Biochemist: The target is a cupin domain-containing protein from a Chloroflexota bacterium: MTGSNERLETSAWINPRQIAAAANVNGAVWSLTSSDLNMNVVVISADTPIQRHLNREVDVVVIAVAGEGIVLVDEDEYRLNPQEVLVIPVGAWRSVRPAGTSFSYMTIHRRRAGLWPTRKQ

The starting antibody Fv, numbered sequentially along each chain, is: VH: QVQLVQSGSEVKKPGASVKVSCKASGYKFKKSTISWVRQAPGQGLEWMGWIHILAGVTKYGNNLQGRVTVTTDTSTATAYMEVRSLTSDDTAVYYCARIGTPQLILTKDVWGQGTLVTVSS VL: DVVMTQSPLSLPVTLGQPASISCRSSQSLVTGDGSNLLNWFQQRPGQSPRRLIYKASERDSGVPDRFSGSGSGTTFTLKISRVEAEDVGIYYCMQNYQWPLTFGQGTKVEIK

The predicted pose of the binder on its target:
């Protein structure tokens, strides 16, 4: 796994379904963090949903990989099947649970803005 | 307050086209979907079509014979529905609405006030 | 297309008495999590429709508790436990299980 805050030096190639299928645990089972991107492959079960939480900094791309997932965004419910994409905007509350026994998905977002100065020329 | 406000009533001749507008306010238009539903005098509701505003993806009712086009203008937060080759059978009240889809379960629906389109020779 | 069939199409009712409307779908509306994607709408005279019930049995916020939905698979029921004058109108079921979205024919509820 690449370390955080590093520029990618080479291409990264993965098959998220193979990664999720090989996982022995729930949660983020693969991650990539670079100066520009955060990516995760996540596996959850009915017993380990992603609890309701807020992201104040970035939009998040969610790509369903295996199983059907139920994603609440604020108060609306999105039902995701493999190959479907949901973009969750910054500032929205979200939670994720499987519709059945398990759900695997990938998240992608830009690196969170930190101390970047705002400049005008 | 969430609102859908539609354009005013129209009278058309057979063979003409009509384009009904639906302006959204009180929520982020780009994050939403819009369905169009019509109701002929004394008749039931007929779902005509749907658009995912951000993606531009559309679905249509199978009985419309390709005469219906739904579009959006995100700069004005407005959805449009056009019916071509009008006949007297197209006389109806046309509604825009935010209603559930196979992929999206809404906590609350929203309906426009309806637009009467009368097709007479 | 999923065909939605309502009965009765006309339902005269007595104020204060219960009313029941049936809806049948030509195929199952059950999803992978056991939810039924069936909605009930009310259209009062001269007004736009509004949703009363979603997922077959979930009542929308602000809908009186005298309205209840039930059923699963292909058979669904809307009940009004005690009809009030404001309940006059046309009631529609609609499925959002698959495209295209389809409505039942409507049930006109009127006071005897």
């Amino acid at each position: 796994m690449t370390g955080s805050n590093e520029r990618l030096e080479t291409s990264a190639w993965i098959n998220p379904r193979q990664i999720a299928a090989a996982a022995n645990v729930n949660g983020a089972v693969w991650s990539l963090t670079s100066s520009d991107l955060n990516m995760n492959v996540v596996v959850i079960s009915a017993d380990t949903p992603i609890q309701r939480h807020l992201n104040r900094e970035v939009d998040v791309v969610v790509i369903a990989v295996a199983g059907e997932g139920i994603v609440l965004v604020d108060e609306d419910e999105y039902r995701l099947n493999p190959q479907e994409v949901l973009v969750i905007p910054v500032g929205a509350w979200r939670s994720v649970r499987p519709a059945g026994t398990s759900f695997s998905y990938m998240t992608i977002h830009r690196r969170r803005a930190g101390l970047w100065p705002t400049r005008k020329q | 307050q969430v609102q859908l406000v539609q354009s005013g009533s129209e009278v058309k001749k057979p063979g003409a086209s009509v384009k009904v507008s639906c302006k959204a306010s009180g929520y982020k238009f780009k994050k939403s979907t819009i369905s169009w539903v019509r109701q002929a005098p004394g008749q039931g509701l007929e779902w005509m079509g749907w658009i995912h505003i951000l993606a531009g993806v559309t679905k249509y009712g199978n009985n419309l014979q390709g005469r219906v086009t739904v579009t959006t203008d995100t700069s004005t937060a407005t959805a449009y529905m056009e019916v071509r080759s009008l006949t007297s059978d197209d006389t109806a009240v046309y509604y825009c609405a935010r209603i559930g889809t196979p992929q999206l379960i809404l906590t609350k629906d929203v309906w426009g006030q309806g637009t009467l389109v009368t097709v007479s020779s | 297309d999923v065909v939605m069939t309502q009965s009765p199409l006309s339902l005269p009712v007595t104020l204060g008495q219960p009313a029941s409307i049936s809806c049948r779908s030509s195929q199952s509306l059950v999803t992978g999590d056991g939810s039924n994607l069936l909605n009930w709408f009310q259209q009062r005279p001269g007004q736009s429709p509004r949703r009363l019930i979603y997922k077959a049995s979930e009542r929308d916020s602000g809908v009186p508790d005298r309205f209840s939905g039930s059923g699963s698979g292909t058979t669904f029921t809307l009940k009004i436990s005690r009809v009030e004058a404001e309940d006059v109108g046309i009631y529609y079921c609609m499925q959002n299980y698959q495209w295209p979205l389809t409505f039942g024919q409507g049930t006109k509820v009127e006071i005897k």

Structural biologist: Every structure and binding effect we discuss is inferred by computation rather than observed.

Biochemist: What happens with VH I105M/VL D33S?

Structural biologist: Computed binding drops sharply. In the parent, VH I105 in CDR-H3 packs against target E77 and hydrogen-bonds to it, backbone to backbone. VL D33 in CDR-L1 forms a salt bridge with target R79 and rests against target I70 and A99. Serine gives up that charge, but the variant has no reliable placement, so either swap could be responsible.

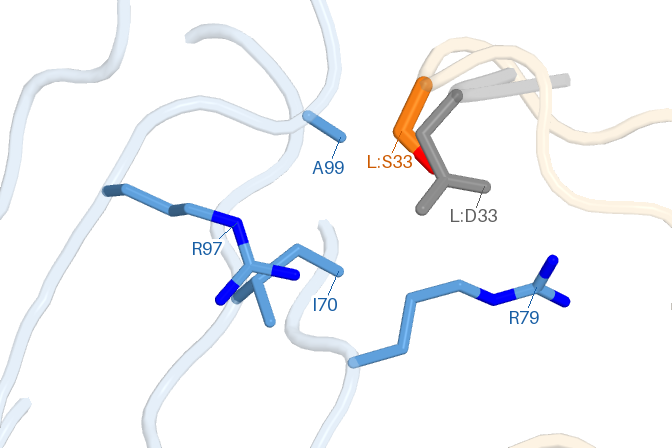
VL D33S near target I70, R79 and A99, with the old side chain gray, the new one orange and target residues blue. Dashes in these pictures mark polar contacts in a single prediction; the text counts only contacts that most of the models share.

Biochemist: And VL D33E alone?

Structural biologist: That is a large predicted loss, with no convincing binding geometry. Glutamate keeps the charge but is one carbon longer. Perhaps it overshoots target R79 or comes too near the acidic target E77, already close to the aspartate.

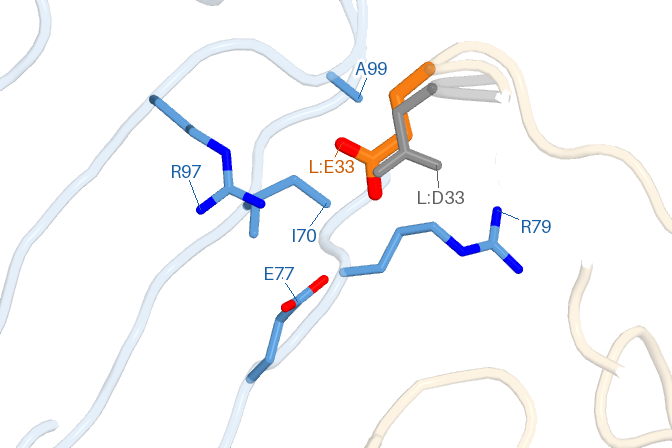
VL D33E with target E77, R79 and R97.

Biochemist: What about VH I105Y/VL D33E?

Structural biologist: It is a far poorer predicted binder, again without a dependable pose. Tyrosine puts a bulky ring where isoleucine meets target E77, but the glutamate does this much harm alone, so we learn little about the ring.

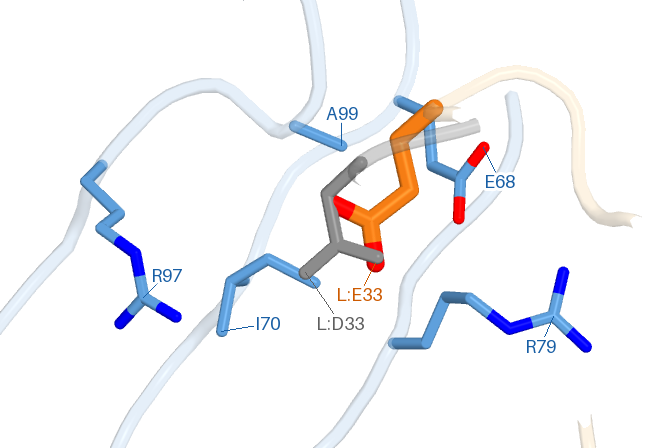
VL D33E beside target I70, R79 and R97.

Biochemist: How does VH T107A, in CDR-H3, fare?

Structural biologist: It brings a large predicted gain and becomes the parent. Threonine hydrogen-bonds to the backbone of target E75. Alanine packs against that loop residue instead and keeps the backbone hydrogen bond to target D76, while VH I105 adds packing on target R79. The smaller side chain may let CDR-H3 sit more snugly along the target strand.

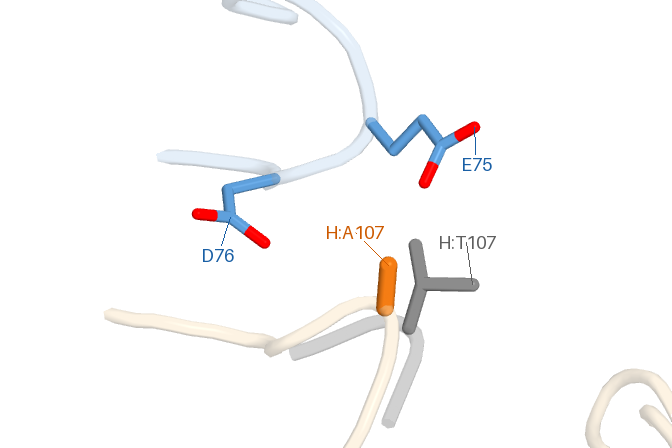
VH T107A with target E75 and D76.

Biochemist: What does VH R98H/I105K/A107Y do?

Structural biologist: It is predicted to bind much more weakly, and its position on the target is uncertain. In the parent, VH R98 only grazes target D76, while VH I105 and A107 pack along target E75, E77 and R79. Lysine could be repelled by that arginine, and tyrosine may crowd the alanine's spot, but the effects can't be separated.

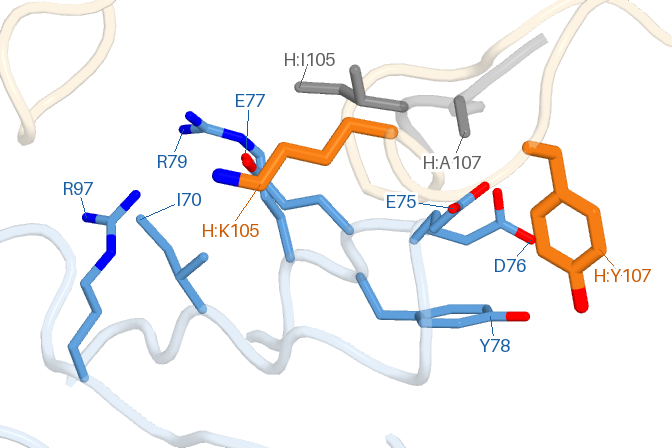
VH I105K/A107Y laid onto the parent's pose, near target E75, E77 and R79.

Biochemist: And VH L104I/VL K55R?

Structural biologist: Computed binding goes down steeply. VH 104 still packs on target Y78, and VL 55, in CDR-L2, keeps its salt bridge to target E77. VH R98 even gains one to target D76. However, VH I105 loses its packing on target E77 and R79, so one or both swaps may disturb the fit of CDR-H3.

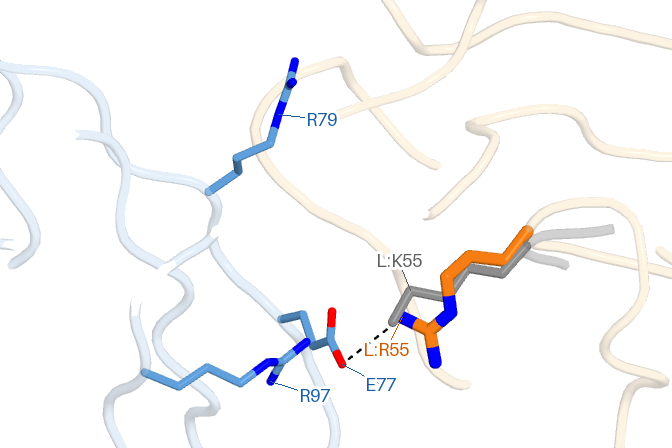
VL K55R with target E77, R79 and R97.

Biochemist: What comes of VH I99M/VL G32L/VL D60S?

Structural biologist: This is a better predicted binder, and all three swaps carry forward. Glycine at VL 32 hardly reaches the target loop at A99 and G100, whereas leucine packs against both. VL D33 also no longer lies near the like charge of target E77. The other two positions have no lasting target contact, so the added nonpolar packing is a plausible cause, though it isn't isolated.

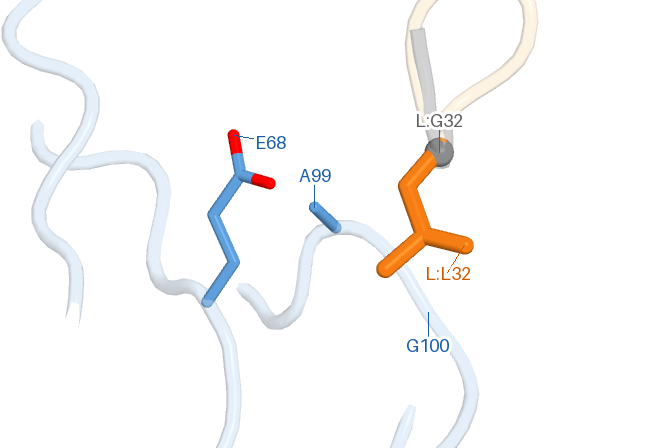
VL G32L beside target A99 and G100.

Biochemist: How about VH K31Y/A55S, in CDR-H1 and CDR-H2?

Structural biologist: The variant is predicted to bind more tightly and takes over as the parent. Neither position touches the target consistently, before or after, so the contacts don't explain the gain.

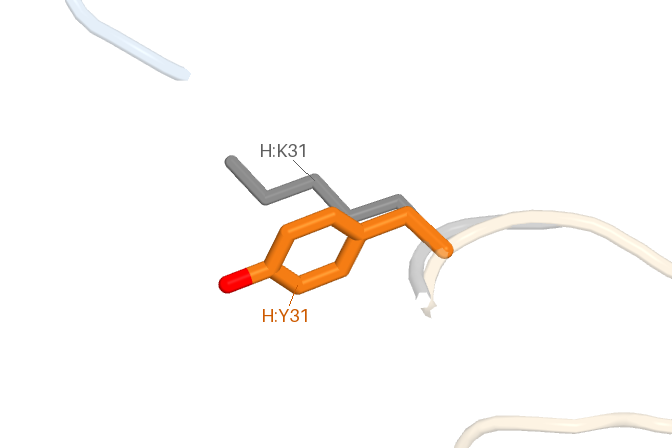
VH K31Y, with no target residue close enough to draw.

Biochemist: And VH A107H/VL D33W/VL K55D?

Structural biologist: That gives a large predicted loss and no trustworthy pose. In this parent, VL D33 bridges both target R79 and R97, which tryptophan cannot do. Aspartate at VL 55 would turn attraction to target E77 into repulsion, and histidine adds bulk by target E75. Any of these could contribute.

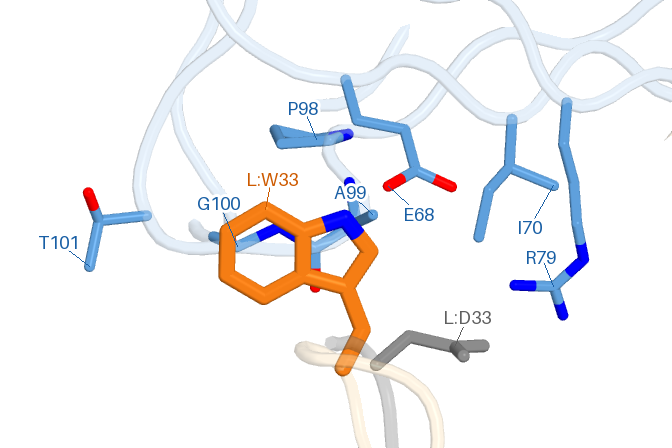
VL D33W laid onto the parent's pose, near target I70, R79 and A99.

Biochemist: What does VH A107T do in this parent?

Structural biologist: Computed binding goes down. Threonine packs on target E75, as alanine does, but the backbone hydrogen bond to target D76 disappears. Alanine is thus favored over threonine in two backgrounds, which suggests that space here is tight.

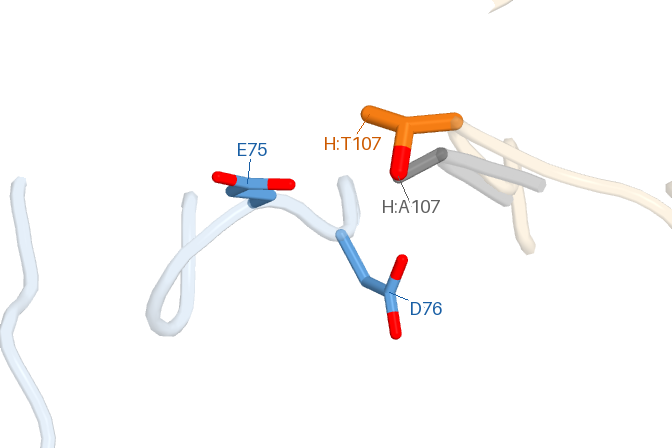
VH A107T with target E75 and D76.

Biochemist: What about VH L104I/VH A107D/VL D33I?

Structural biologist: It is a much poorer predicted binder that can't be placed with confidence. Isoleucine at VL 33 cannot pair with the target's arginines, and aspartate at VH 107 would face the acidic target E75 and D76. The side chain against target Y78 changes shape too, so no single swap takes the blame.

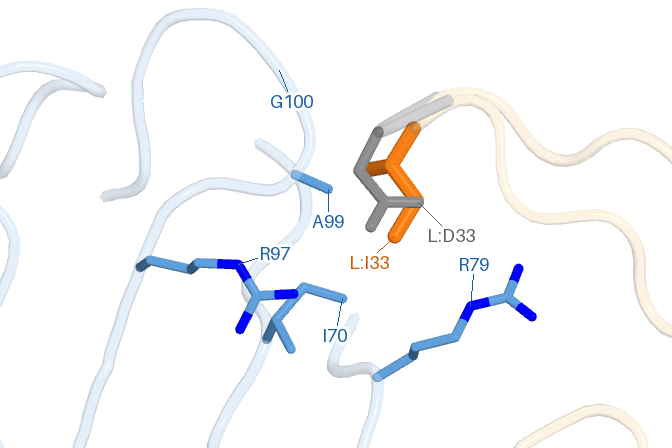
VL D33I near target I70, R79 and R97.

Biochemist: And VH K108R, in CDR-H3?

Structural biologist: Predicted binding is essentially unchanged, and the parent stays. Both side chains are positive, and neither makes a steady contact with the target.

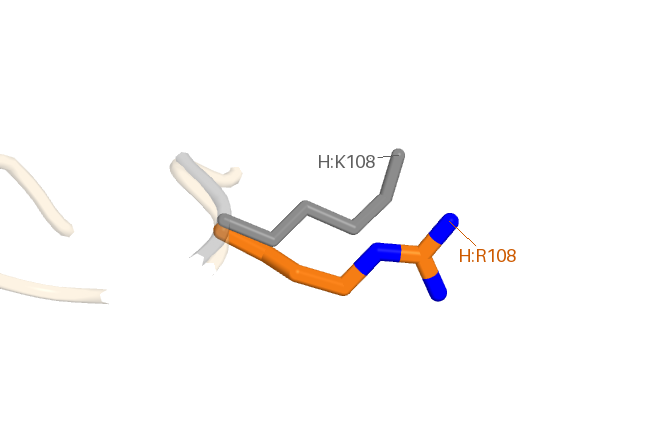
VH K108R, with no target residue near enough to show.

Biochemist: How does VH L104P fare?

Structural biologist: Computed binding falls a long way, and no clear pose emerges. The leucine packs on target Y78, between VH Q103 and I105, whose backbones pair with target R79 and E77. Proline shortens the side chain and constrains the backbone, so it may upset both packing and pairing.

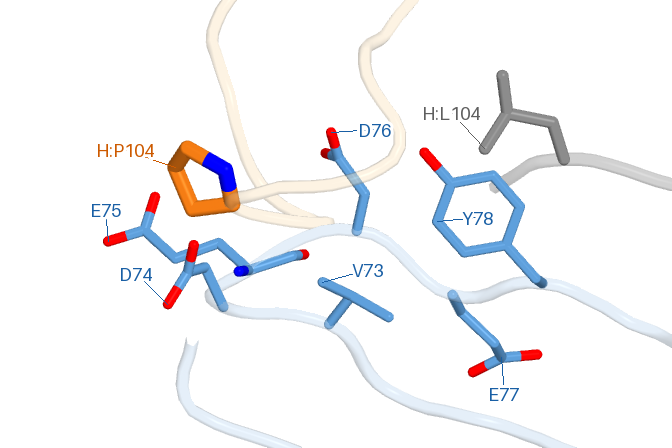
VH L104P laid onto the parent's pose, near target D76, E77 and Y78.

Biochemist: And VH I105L?

Structural biologist: It is predicted to bind more weakly. Leucine retains both the backbone hydrogen bond and the packing with target E77, so no lost contact accounts for it. Isoleucine branches closer to the backbone, which generally suits an extended strand and may matter here.

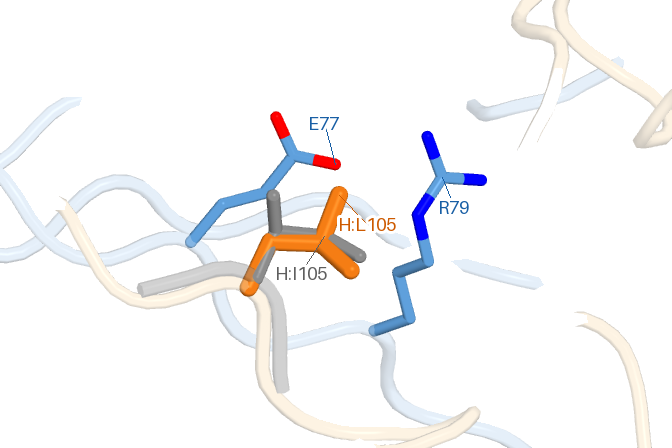
VH I105L with target E77 and R79.

Biochemist: What happens with VH K28D/K108R?

Structural biologist: Computed binding stays about level, so neither swap is kept. VH 28 in CDR-H1 reverses its charge, but like VH 108 it has no persistent target contact either way.

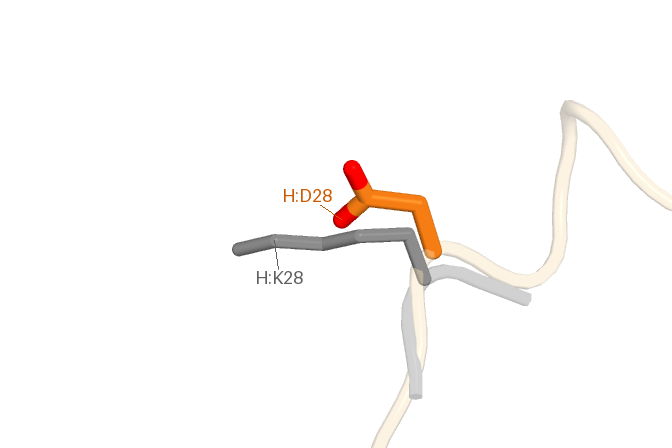
VH K28D, with no target residue within drawing range.

Biochemist: What about VH L104T/L106I?

Structural biologist: That is a large predicted loss. VH 104 still packs on target Y78, and VH 106 still just brushes target D76. The smaller, more polar threonine may cover the aromatic ring less well than leucine, though the second swap could also matter.

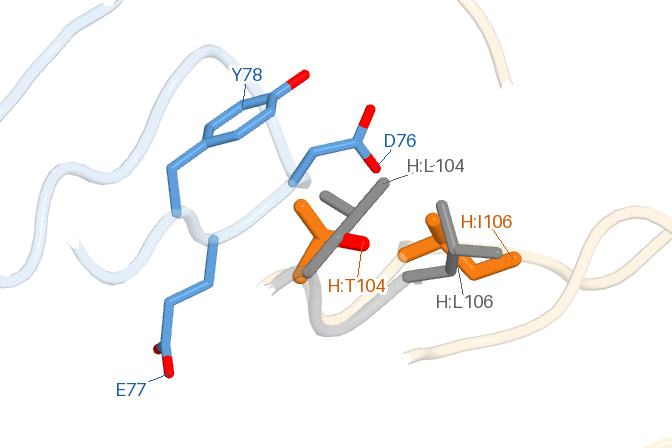
VH L104T/L106I beside target D76, E77 and Y78.

Biochemist: And VH I105D/VL L32Y?

Structural biologist: The variant is predicted to bind far more weakly, with its docking left unresolved. Aspartate would put a negative charge where isoleucine packs on target E77, and tyrosine may be too big for leucine's place against target A99 and G100. Their separate effects are unknown.

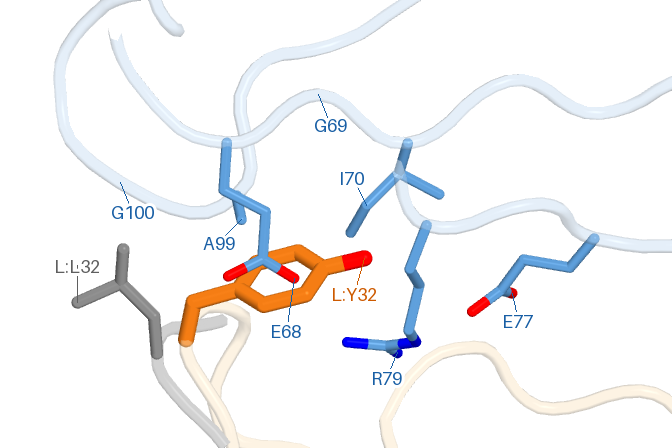
VL L32Y laid onto the parent's pose, near target E68, A99 and G100.

Biochemist: Which design comes out best overall?

Structural biologist: The one with VH K31Y/A55S/I99M/T107A and VL G32L/D60S, a far better predicted binder than the start, with a confidently modelled interface: VH: QVQLVQSGSEVKKPGASVKVSCKASGYKFKYSTISWVRQAPGQGLEWMGWIHILSGVTKYGNNLQGRVTVTTDTSTATAYMEVRSLTSDDTAVYYCARMGTPQLILAKDVWGQGTLVTVSS VL: DVVMTQSPLSLPVTLGQPASISCRSSQSLVTLDGSNLLNWFQQRPGQSPRRLIYKASERSSGVPDRFSGSGSGTTFTLKISRVEAEDVGIYYCMQNYQWPLTFGQGTKVEIK

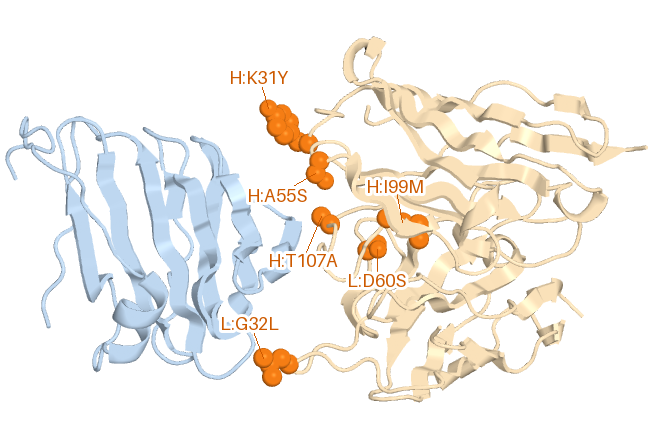
The whole final complex, with the target pale blue, the binder pale orange and side chains that differ from the start as orange spheres.

Biochemist: So what does this target want from a binder?

Structural biologist: The predictions favor a CDR-H3 running along target residues 75 to 79, with backbone hydrogen bonds from VH Q103, I105 and A107. They prefer leucine at VH 104 against target Y78, isoleucine at VH 105 against target E77, and a small alanine at VH 107 beside target E75.

On the light chain, they favor a short acidic side chain, VL D33, pairing with target R79 and R97, while VL T31 and S35 hydrogen-bond to target R79. VL K55 supplies a positive partner for target E77. Leucine at VL 32 covers target A99 and G100, though its benefit appears only alongside other swaps.

They argue against proline at VH 104 and, less certainly because those swaps come in groups, against bulky or charged replacements at VH 105 and 107. Avoid assuming that similar residues are interchangeable here: even VL D33E and VH I105L lower computed binding.